# Shaping a nanobody interface against a DUF4177 protein

The target is a DUF4177 domain-containing protein from Acidobacteriota, and the sequence used may represent a single domain. Its binding site combines a stretch of loop with neighbouring helical surfaces. The binder is a 115-residue nanobody.

Target sequence: MQFEYLVCQTQYSRVTFANGEWQGSVPLNAGDSQAALDSCPQVWDYLNQAGRAGWQLITAAHATITNEGQTSQVSYQLFLRRERMSDTSF

Starting nanobody: QVQLQESGGGLVQPGGSLRLSCAASGSVSSIFGSGWYRQPPGKQREWVATIPSDGKTFYADSVKGRFAISRDNAKNTVYLQMNDLKPEDTAVYYCNAKKIGGSSWGQGTQVTVSS

Modelled complex:
């Protein structure tokens, strides 16, 4: 039995990155970082959709983000796993 | 998988209007955001507008006030209303659907604005 993992970063109540990929619908290079953040899915919507695709939340870890000497306490890493599909293709 | 089909492109004079449609099929419940991009001739693809699942809309500065994105959830269709079209809006327009860990893209529809 093999597992695959999805590791998400959050900021406030939003999922910003998953396995290093930006999750917002507004791209990061659009020149408006607040719009980019606001276009990210809410954590509960993300988890519910992930669950429908077979992902199970294992744990969450508090993440500290320091920006010019300030620390955000509303950031988390979310660790999800699911059973890997049969590897019958090459 | 999510399949996207654009329609509504065409030739239009400056100042005219077009409405693009993007119909989604397949695993449409996995979509948490949709948007439009465009690729002008000889240029890189650029972002135009986005409508996340919560319905808040976002626009690139170059189209703000002229374009309006909307969604009909019953039809799984996203629209781009394009008003006051300019020659600079000439491009292939692509629909994008954001999913966990990635995106789905349509095949594109040509919009040509010329006098």
């Amino acid at each position: 039995m093999q597992f695959e993992y999805l590791v998400c970063q959050t900021q406030y109540s939003r999922v910003t990155f998953a396995n290093g990929e930006w999750q917002g619908s507004v791209p990061l290079n659009a020149g408006d970082s607040q719009a980019a953040l606001d276009s990210c899915p809410q954590v509960w919507d993300y988890l519910n959709q992930a669950g429908r695709a077979g992902w199970q939340l294992i744990t969450a870890a508090h993440a500290t983000i320091t920006n010019e000497g300030q620390t955000s306490q509303v950031s988390y890493q979310l660790f999800l796993r699911r059973e890997r599909m049969s590897d019958t293709s090459f | 998988q999510v399949q996207l089909q654009e329609s509504g492109g065409g030739l239009v004079q400056p100042g005219g209007s077009l409405r693009l449609s993007c119909a989604a099929s397949g695993s449409v419940s996995s979509i948490f955001g949709s948007g439009w991009y465009r690729q002008p001739p000889g240029k890189q693809r650029e972002w135009v507008a986005t409508i996340p699942s919560d319905g808040k809309t976002f626009y690139a500065d170059s189209v703000k006030g002229r374009f309006a994105i909307s969604r009909d959830n019953a039809k799984n269709t996203v629209y781009l209303q394009m008003n006051d079209l300019k020659p600079e809006d000439t491009a292939v327009y692509y629909c994008n659907a954001k999913k966990i860990g990635g995106s789905s893209w349509g095949q594109g529809t040509q919009v040509t604005v010329s006098s």

All structures and binding outcomes here come from computation, not experiment. Residues are numbered sequentially along each chain rather than by an antibody scheme.

Initially, the nanobody's framework Trp47 and CDR2 Thr50 meet the target loop around Val26, while its CDR1 Phe32 and CDR3 Ile100 lie against the target helix bearing Tyr46 and Gln49. Binder Lys56 forms a salt bridge with target Asp38. Each variant is made from, and compared with, the best design so far, called the working design.

## 1. Phe58Thr

Phe58Thr, in CDR2, leaves predicted binding about the same and is not kept. The phenylalanine spans target Val26 and Ala35, whereas the smaller threonine reaches only Val26. Binder Lys98 meanwhile gains contact with target Gly24 and Ser25. The aromatic ring therefore appears dispensable.

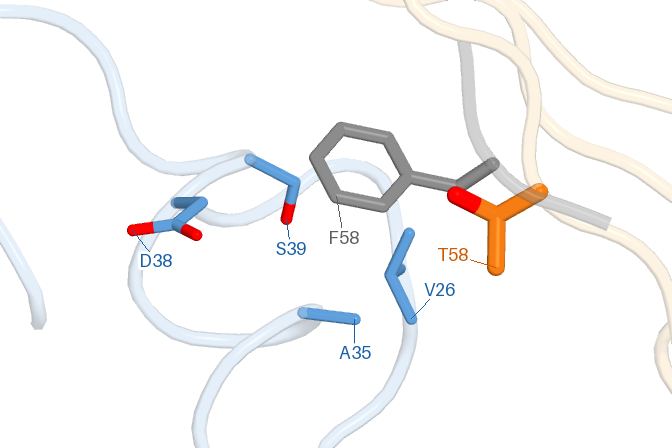
Phe58Thr near target Val26, Ala35, Asp38 and Ser39, with the old side chain gray, the new one orange and target residues blue. The close-ups each come from a single predicted structure, whose polar contacts are dashed; the text goes by what most predictions agree on, which may be fewer bonds.

## 2. Lys99Ile

Lys99Ile, in CDR3, is predicted to improve binding and becomes the working design. Both side chains only graze target Gln23, although the adjacent binder Lys98 now rests against target Gly24. Direct contacts explain little here. A β-branched residue may help by restricting the shape of the CDR3 loop.

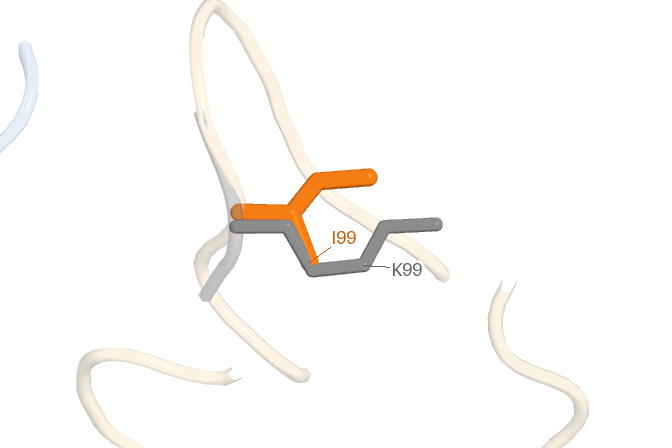
Lys99Ile, with no target residue near enough to be drawn.

## 3. Ile31Gly/Ser34Leu/Thr50Arg/Pro52Gly

Ile31Gly/Ser34Leu/Thr50Arg/Pro52Gly is a poorer predicted binder and is discarded. In CDR2, Arg50 still lies against target Ser25 and Val26 but lacks the threonine's hydrogen bond to the Ser25 backbone, and Gly52 gives up the proline's contact with target Ser39. CDR1 positions 31 and 34 had little contact to lose. Binder Ser103 gains a hydrogen bond to target Glu21, while binder Gly101 loses one to target Gln23. The CDR2 losses are plausible causes, though neither is isolated.

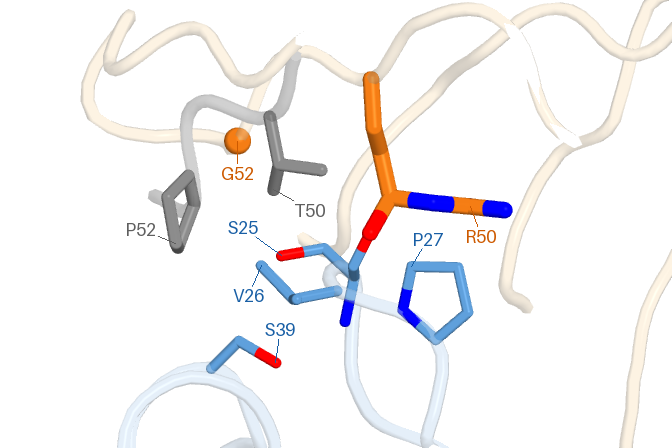
Thr50Arg and Pro52Gly with target Ser25, Val26, Pro27 and Ser39.

## 4. Ser30Thr/Ile31Leu/Gly101Ala/Gly102Pro

With Ser30Thr/Ile31Leu/Gly101Ala/Gly102Pro, predicted binding is weaker, and the working design stands. The CDR1 positions remain at the fringe of target Gln49. In CDR3, Gly101 had made backbone hydrogen bonds to target Gln23 and Tyr46; alanine replaces these with contact to target Ala18. Pro102 brushes target Glu21, to which binder Ser103 now hydrogen-bonds. Replacing adjacent glycines, one with rigid proline, may reshape the loop unfavourably, but the individual effects cannot be separated.

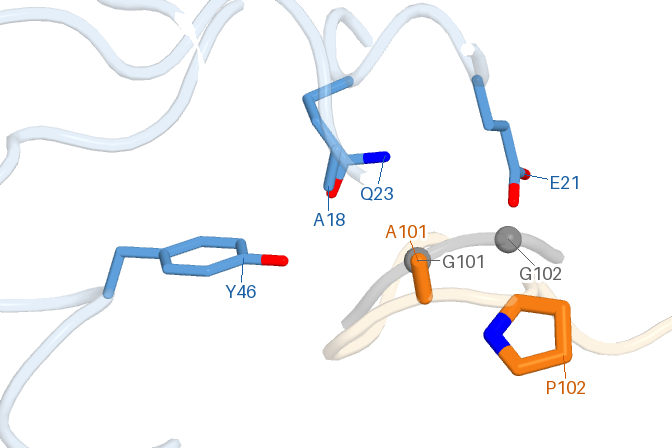
Gly101Ala and Gly102Pro with target Ala18, Glu21, Gln23 and Tyr46.

## 5. Gly102Ala

Gly102Ala makes little difference to predicted binding and is not adopted. Like the glycine, alanine skims target Gln23, and it also approaches Glu21. Binder Ile100 additionally reaches target Leu6. This peripheral position seems not to require glycine's flexibility.

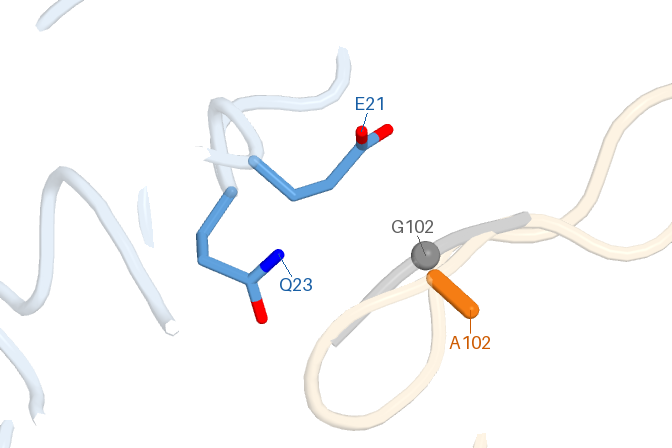
Gly102Ala beside target Glu21 and Gln23.

## 6. Gly101Leu

Predicted binding is essentially unchanged by Gly101Leu, so the glycine stays. The backbone hydrogen bonds to target Gln23 and Tyr46 disappear, and leucine instead nestles against target Leu6, Ala18 and Asn19. Nonpolar contact may compensate for the lost bonds, which cautions against blaming their loss alone for variant 4.

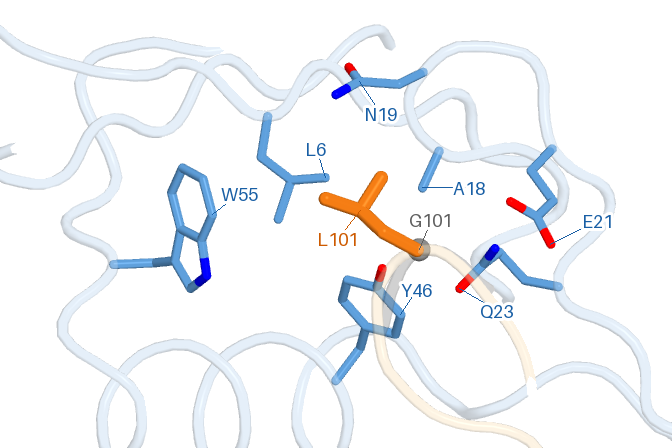
Gly101Leu among target Leu6, Ala18, Asn19, Gln23 and Tyr46.

## 7. Pro52Leu/Ile100Val

Pro52Leu/Ile100Val is expected to be a stronger binder, and both substitutions enter the working design. The partners do not change: binder Leu52 contacts target Ser39, and binder Val100 contacts target Tyr46, Gln49 and Ala50. Leucine may fit Ser39 more closely or free the CDR2 backbone, while valine preserves a branched hydrophobic group against the helix. This variant alone cannot apportion the gain.

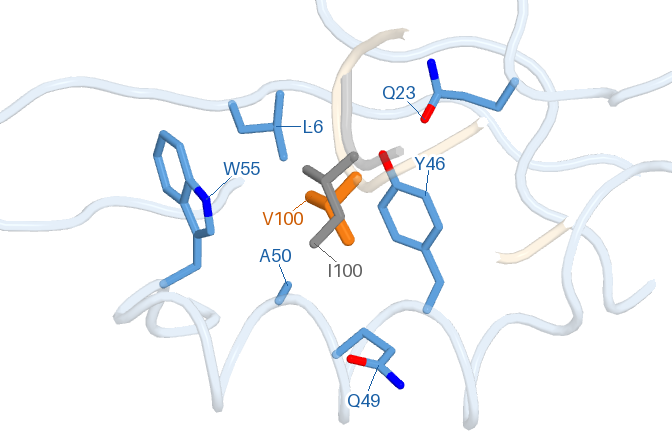
Ile100Val with target Leu6, Tyr46, Gln49, Ala50 and Trp55.

## 8. Ser34Asn

Ser34Asn, in CDR1, is a comparable predicted binder and is not retained. Serine and asparagine both make only glancing contact with target Ser25, so the longer polar side chain apparently finds no useful partner.

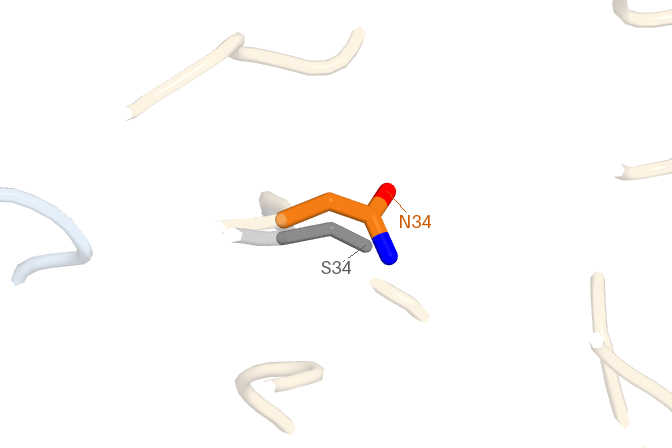
Ser34Asn, with no target residue within drawing range.

## 9. Thr50Gln

Thr50Gln is predicted to impair binding severely and is rejected. Glutamine still touches target Ser25 but loses both the hydrogen bond to its backbone and the contact with target Val26. Binder Trp47 also parts from target Ala30, and binder Lys98 from target Trp22 and Gln23, although binder Phe58 gains target Ser39. Threonine offers a hydroxyl and a methyl close to the main chain, and a longer residue probably cannot seat this target loop in the same way. The arginine in variant 3 fits that reading.

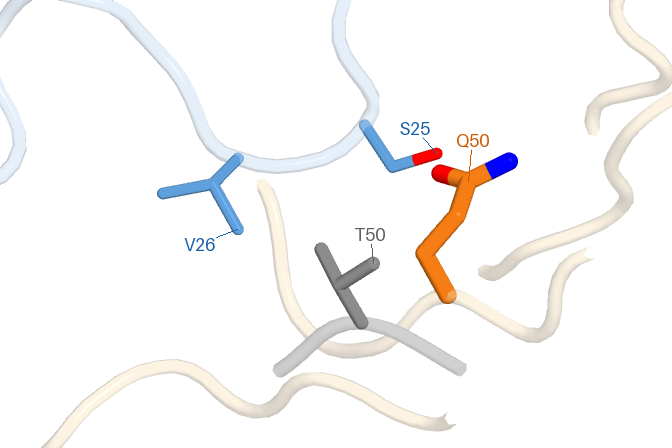
Thr50Gln against target Ser25 and Val26.

## 10. Gly33Ala/Leu52Asn/Phe58Val/Gly101Lys

Gly33Ala/Leu52Asn/Phe58Val/Gly101Lys is a far poorer predicted binder and is set aside. Binder Ala33 has only marginal contacts, and Val58 keeps the phenylalanine's partners. Asn52 exchanges contact with target Ser39 for a hydrogen bond to the target Asp38 backbone. Lys101 retains the backbone bond to target Tyr46 but loses that to Gln23, and lies against nonpolar Leu6. Binder Lys98 also lets go of target Trp22, Gln23 and Gly24. A charge beside Leu6 or the loss of Leu52 could be costly, but neither is tested alone.

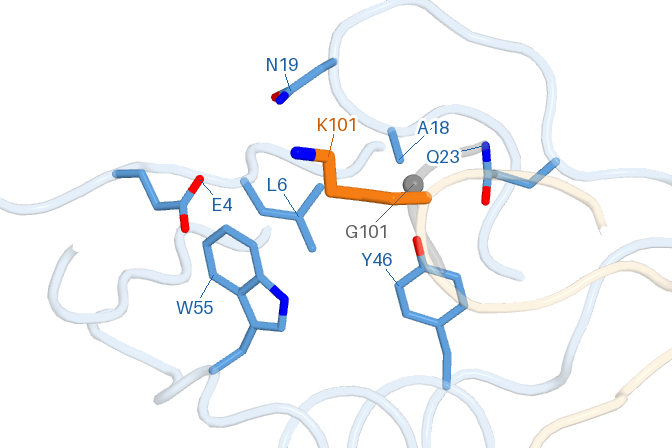
Gly101Lys with target Glu4, Leu6, Gln23, Tyr46 and Trp55.

## 11. Lys98Phe/Val100Phe

For Lys98Phe/Val100Phe, predicted binding is weaker, and neither substitution is kept. Binder Phe98 lies against target Gly24 and Ser25 but cannot supply the lysine's hydrogen bond to the Trp22 backbone. Phe100 keeps the valine's partners and adds target Leu6, Ala53 and Trp55. However, binder Gly101 loses its backbone hydrogen bonds, and the backbone bond to target Gln49 shifts from binder Ser29 to Ser30. The rings may enlarge the contact area at the cost of displacing CDR3.

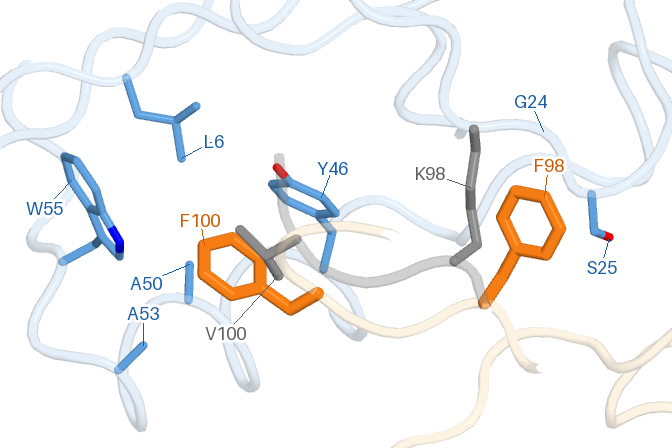
Lys98Phe and Val100Phe with target Leu6, Gly24, Ser25, Tyr46, Ala53 and Trp55.

## 12. Val100Ile

Val100Ile leaves predicted binding at about the same level, and valine remains. Isoleucine meets the same target residues, Tyr46, Gln49 and Ala50, while binder Lys98 loses contact with target Gly24. Because this reverses half of variant 7 without evident cost, that earlier gain probably comes mainly from Pro52Leu.

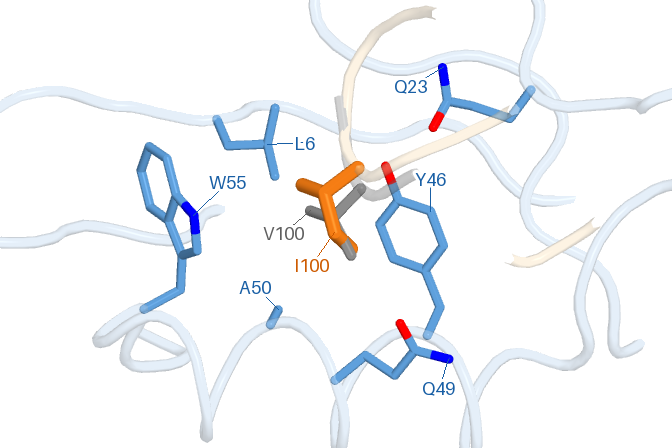
Val100Ile with target Leu6, Tyr46, Gln49, Ala50 and Trp55.

## 13. Phe32Glu/Gly102Leu

Phe32Glu/Gly102Leu is expected to be a much weaker binder and is dropped. Glutamate at binder position 32 still meets target Pro41 and Gln49 but loses Tyr46. Leu102 makes no lasting contact, and binder Lys98 withdraws from target Gln23 and Gly24. Phe32Glu is the likelier cause, since it replaces an aromatic contact with a negative charge near target Asp45, though a contribution from Leu102 cannot be excluded.

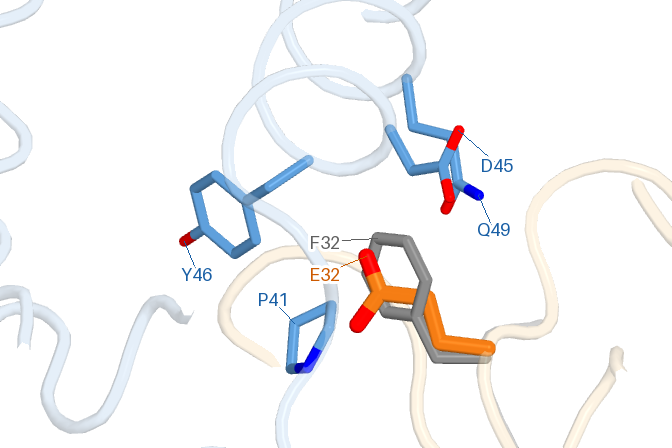
Phe32Glu with target Pro41, Asp45, Tyr46 and Gln49.

## 14. Ser30Trp/Phe32Ser/Thr50Phe/Leu52Ile

Ser30Trp/Phe32Ser/Thr50Phe/Leu52Ile is predicted to impair binding greatly, leaving the working design as it was. Binder Trp30 reaches target Ala53 and Ile52 preserves contact with target Ser39. However, Ser32 retains only target Pro41, and Phe50 loses target Val26 and the hydrogen bond to the Ser25 backbone. The hydrogen bonds from binder Ser29 and Lys98 also go. The result is consistent with the earlier replacements of Phe32 and Thr50, without isolating either.

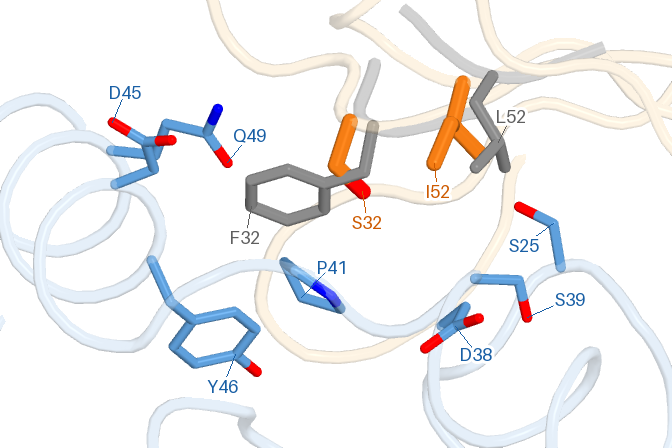
Phe32Ser and Leu52Ile with target Ser39, Pro41, Tyr46 and Gln49.

## 15. Ser34Thr/Lys98Thr/Gly102Val/Ser103Gly

Ser34Thr/Lys98Thr/Gly102Val/Ser103Gly is a better predicted binder and becomes the working design. Binder Thr98 trades the lysine's contacts with target Trp22, Gln23 and Gly24 for a hydrogen bond to target Ser25, and framework Tyr37 comes to rest against target Pro27. Binder Thr34 and Gly103 have no persistent contacts, and Val102 only brushes target Glu21. A short polar residue at 98 may let the target loop settle closer to the framework, although the credit belongs to the set. The lysine's contacts are evidently replaceable.

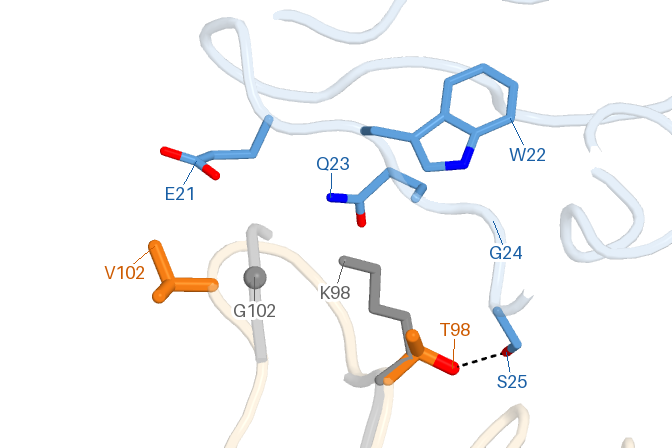
Lys98Thr and Gly102Val with target Glu21, Trp22, Gln23, Gly24 and Ser25.

## 16. Val100Asn

With Val100Asn, predicted binding is far weaker, so valine is retained. Asparagine still meets target Tyr46 and Gln49 but loses Ala50. The hydrogen bonds from binder Thr98 to target Ser25 and from binder Gly101 to target Tyr46 vanish, and the bond to Gln49 again moves from binder Ser29 to Ser30. Since the two side chains are similar in size, the likely problem is placing a polar amide in a largely hydrophobic recess.

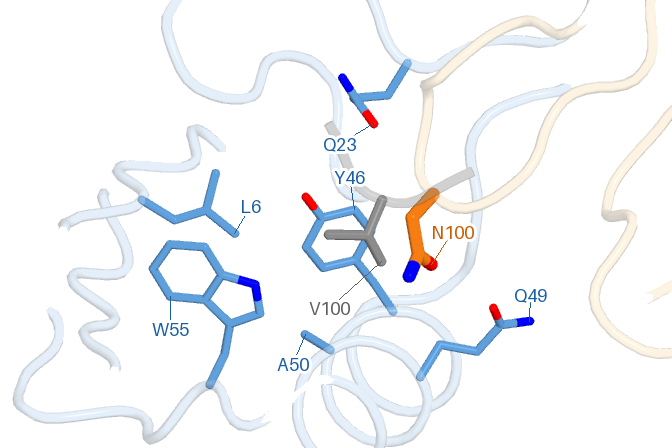
Val100Asn with target Leu6, Tyr46, Gln49, Ala50 and Trp55.

## What the target wants from a binder

The best design overall is variant 15, which carries Ser34Thr/Pro52Leu/Lys98Thr/Lys99Ile/Ile100Val/Gly102Val/Ser103Gly. It is expected to be a far stronger binder than the starting nanobody, and its interface is modelled with confidence.

Final nanobody: QVQLQESGGGLVQPGGSLRLSCAASGSVSSIFGTGWYRQPPGKQREWVATILSDGKTFYADSVKGRFAISRDNAKNTVYLQMNDLKPEDTAVYYCNATIVGVGSWGQGTQVTVSS

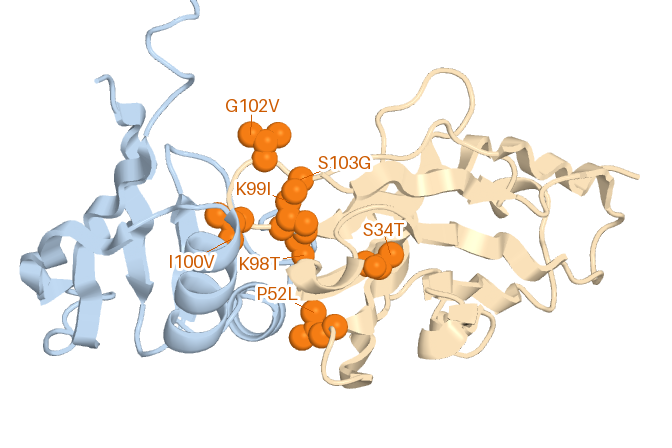
The whole final complex, with the target pale blue, the binder pale orange and side chains that differ from the start as orange spheres.

Against the target's helical face, the predictions favour hydrophobic side chains: valine or isoleucine at binder position 100, meeting Tyr46, Gln49 and Ala50, and phenylalanine at 32, spanning Pro41, Asp45, Tyr46 and Gln49. Leucine is favoured at binder position 52, beside target Ser39.

Along the target loop, they favour short hydroxyl-bearing residues. Binder Thr50 hydrogen-bonds to the backbone of target Ser25, and binder Thr98, introduced as part of a set, also bonds to Ser25. Framework Trp47 and Tyr37 provide aromatic cover around target Pro27. Isoleucine is preferred to lysine at binder position 99 despite minimal contact, while positions 34, 58, 101 and 102 tolerate some variation.

The clearest features to avoid are a longer side chain at 50 and a polar one at 100. Evidence from combined substitutions also argues against a small or acidic residue at 32, and against aromatic rings at 98 and 100 together, even though they reach more of the target.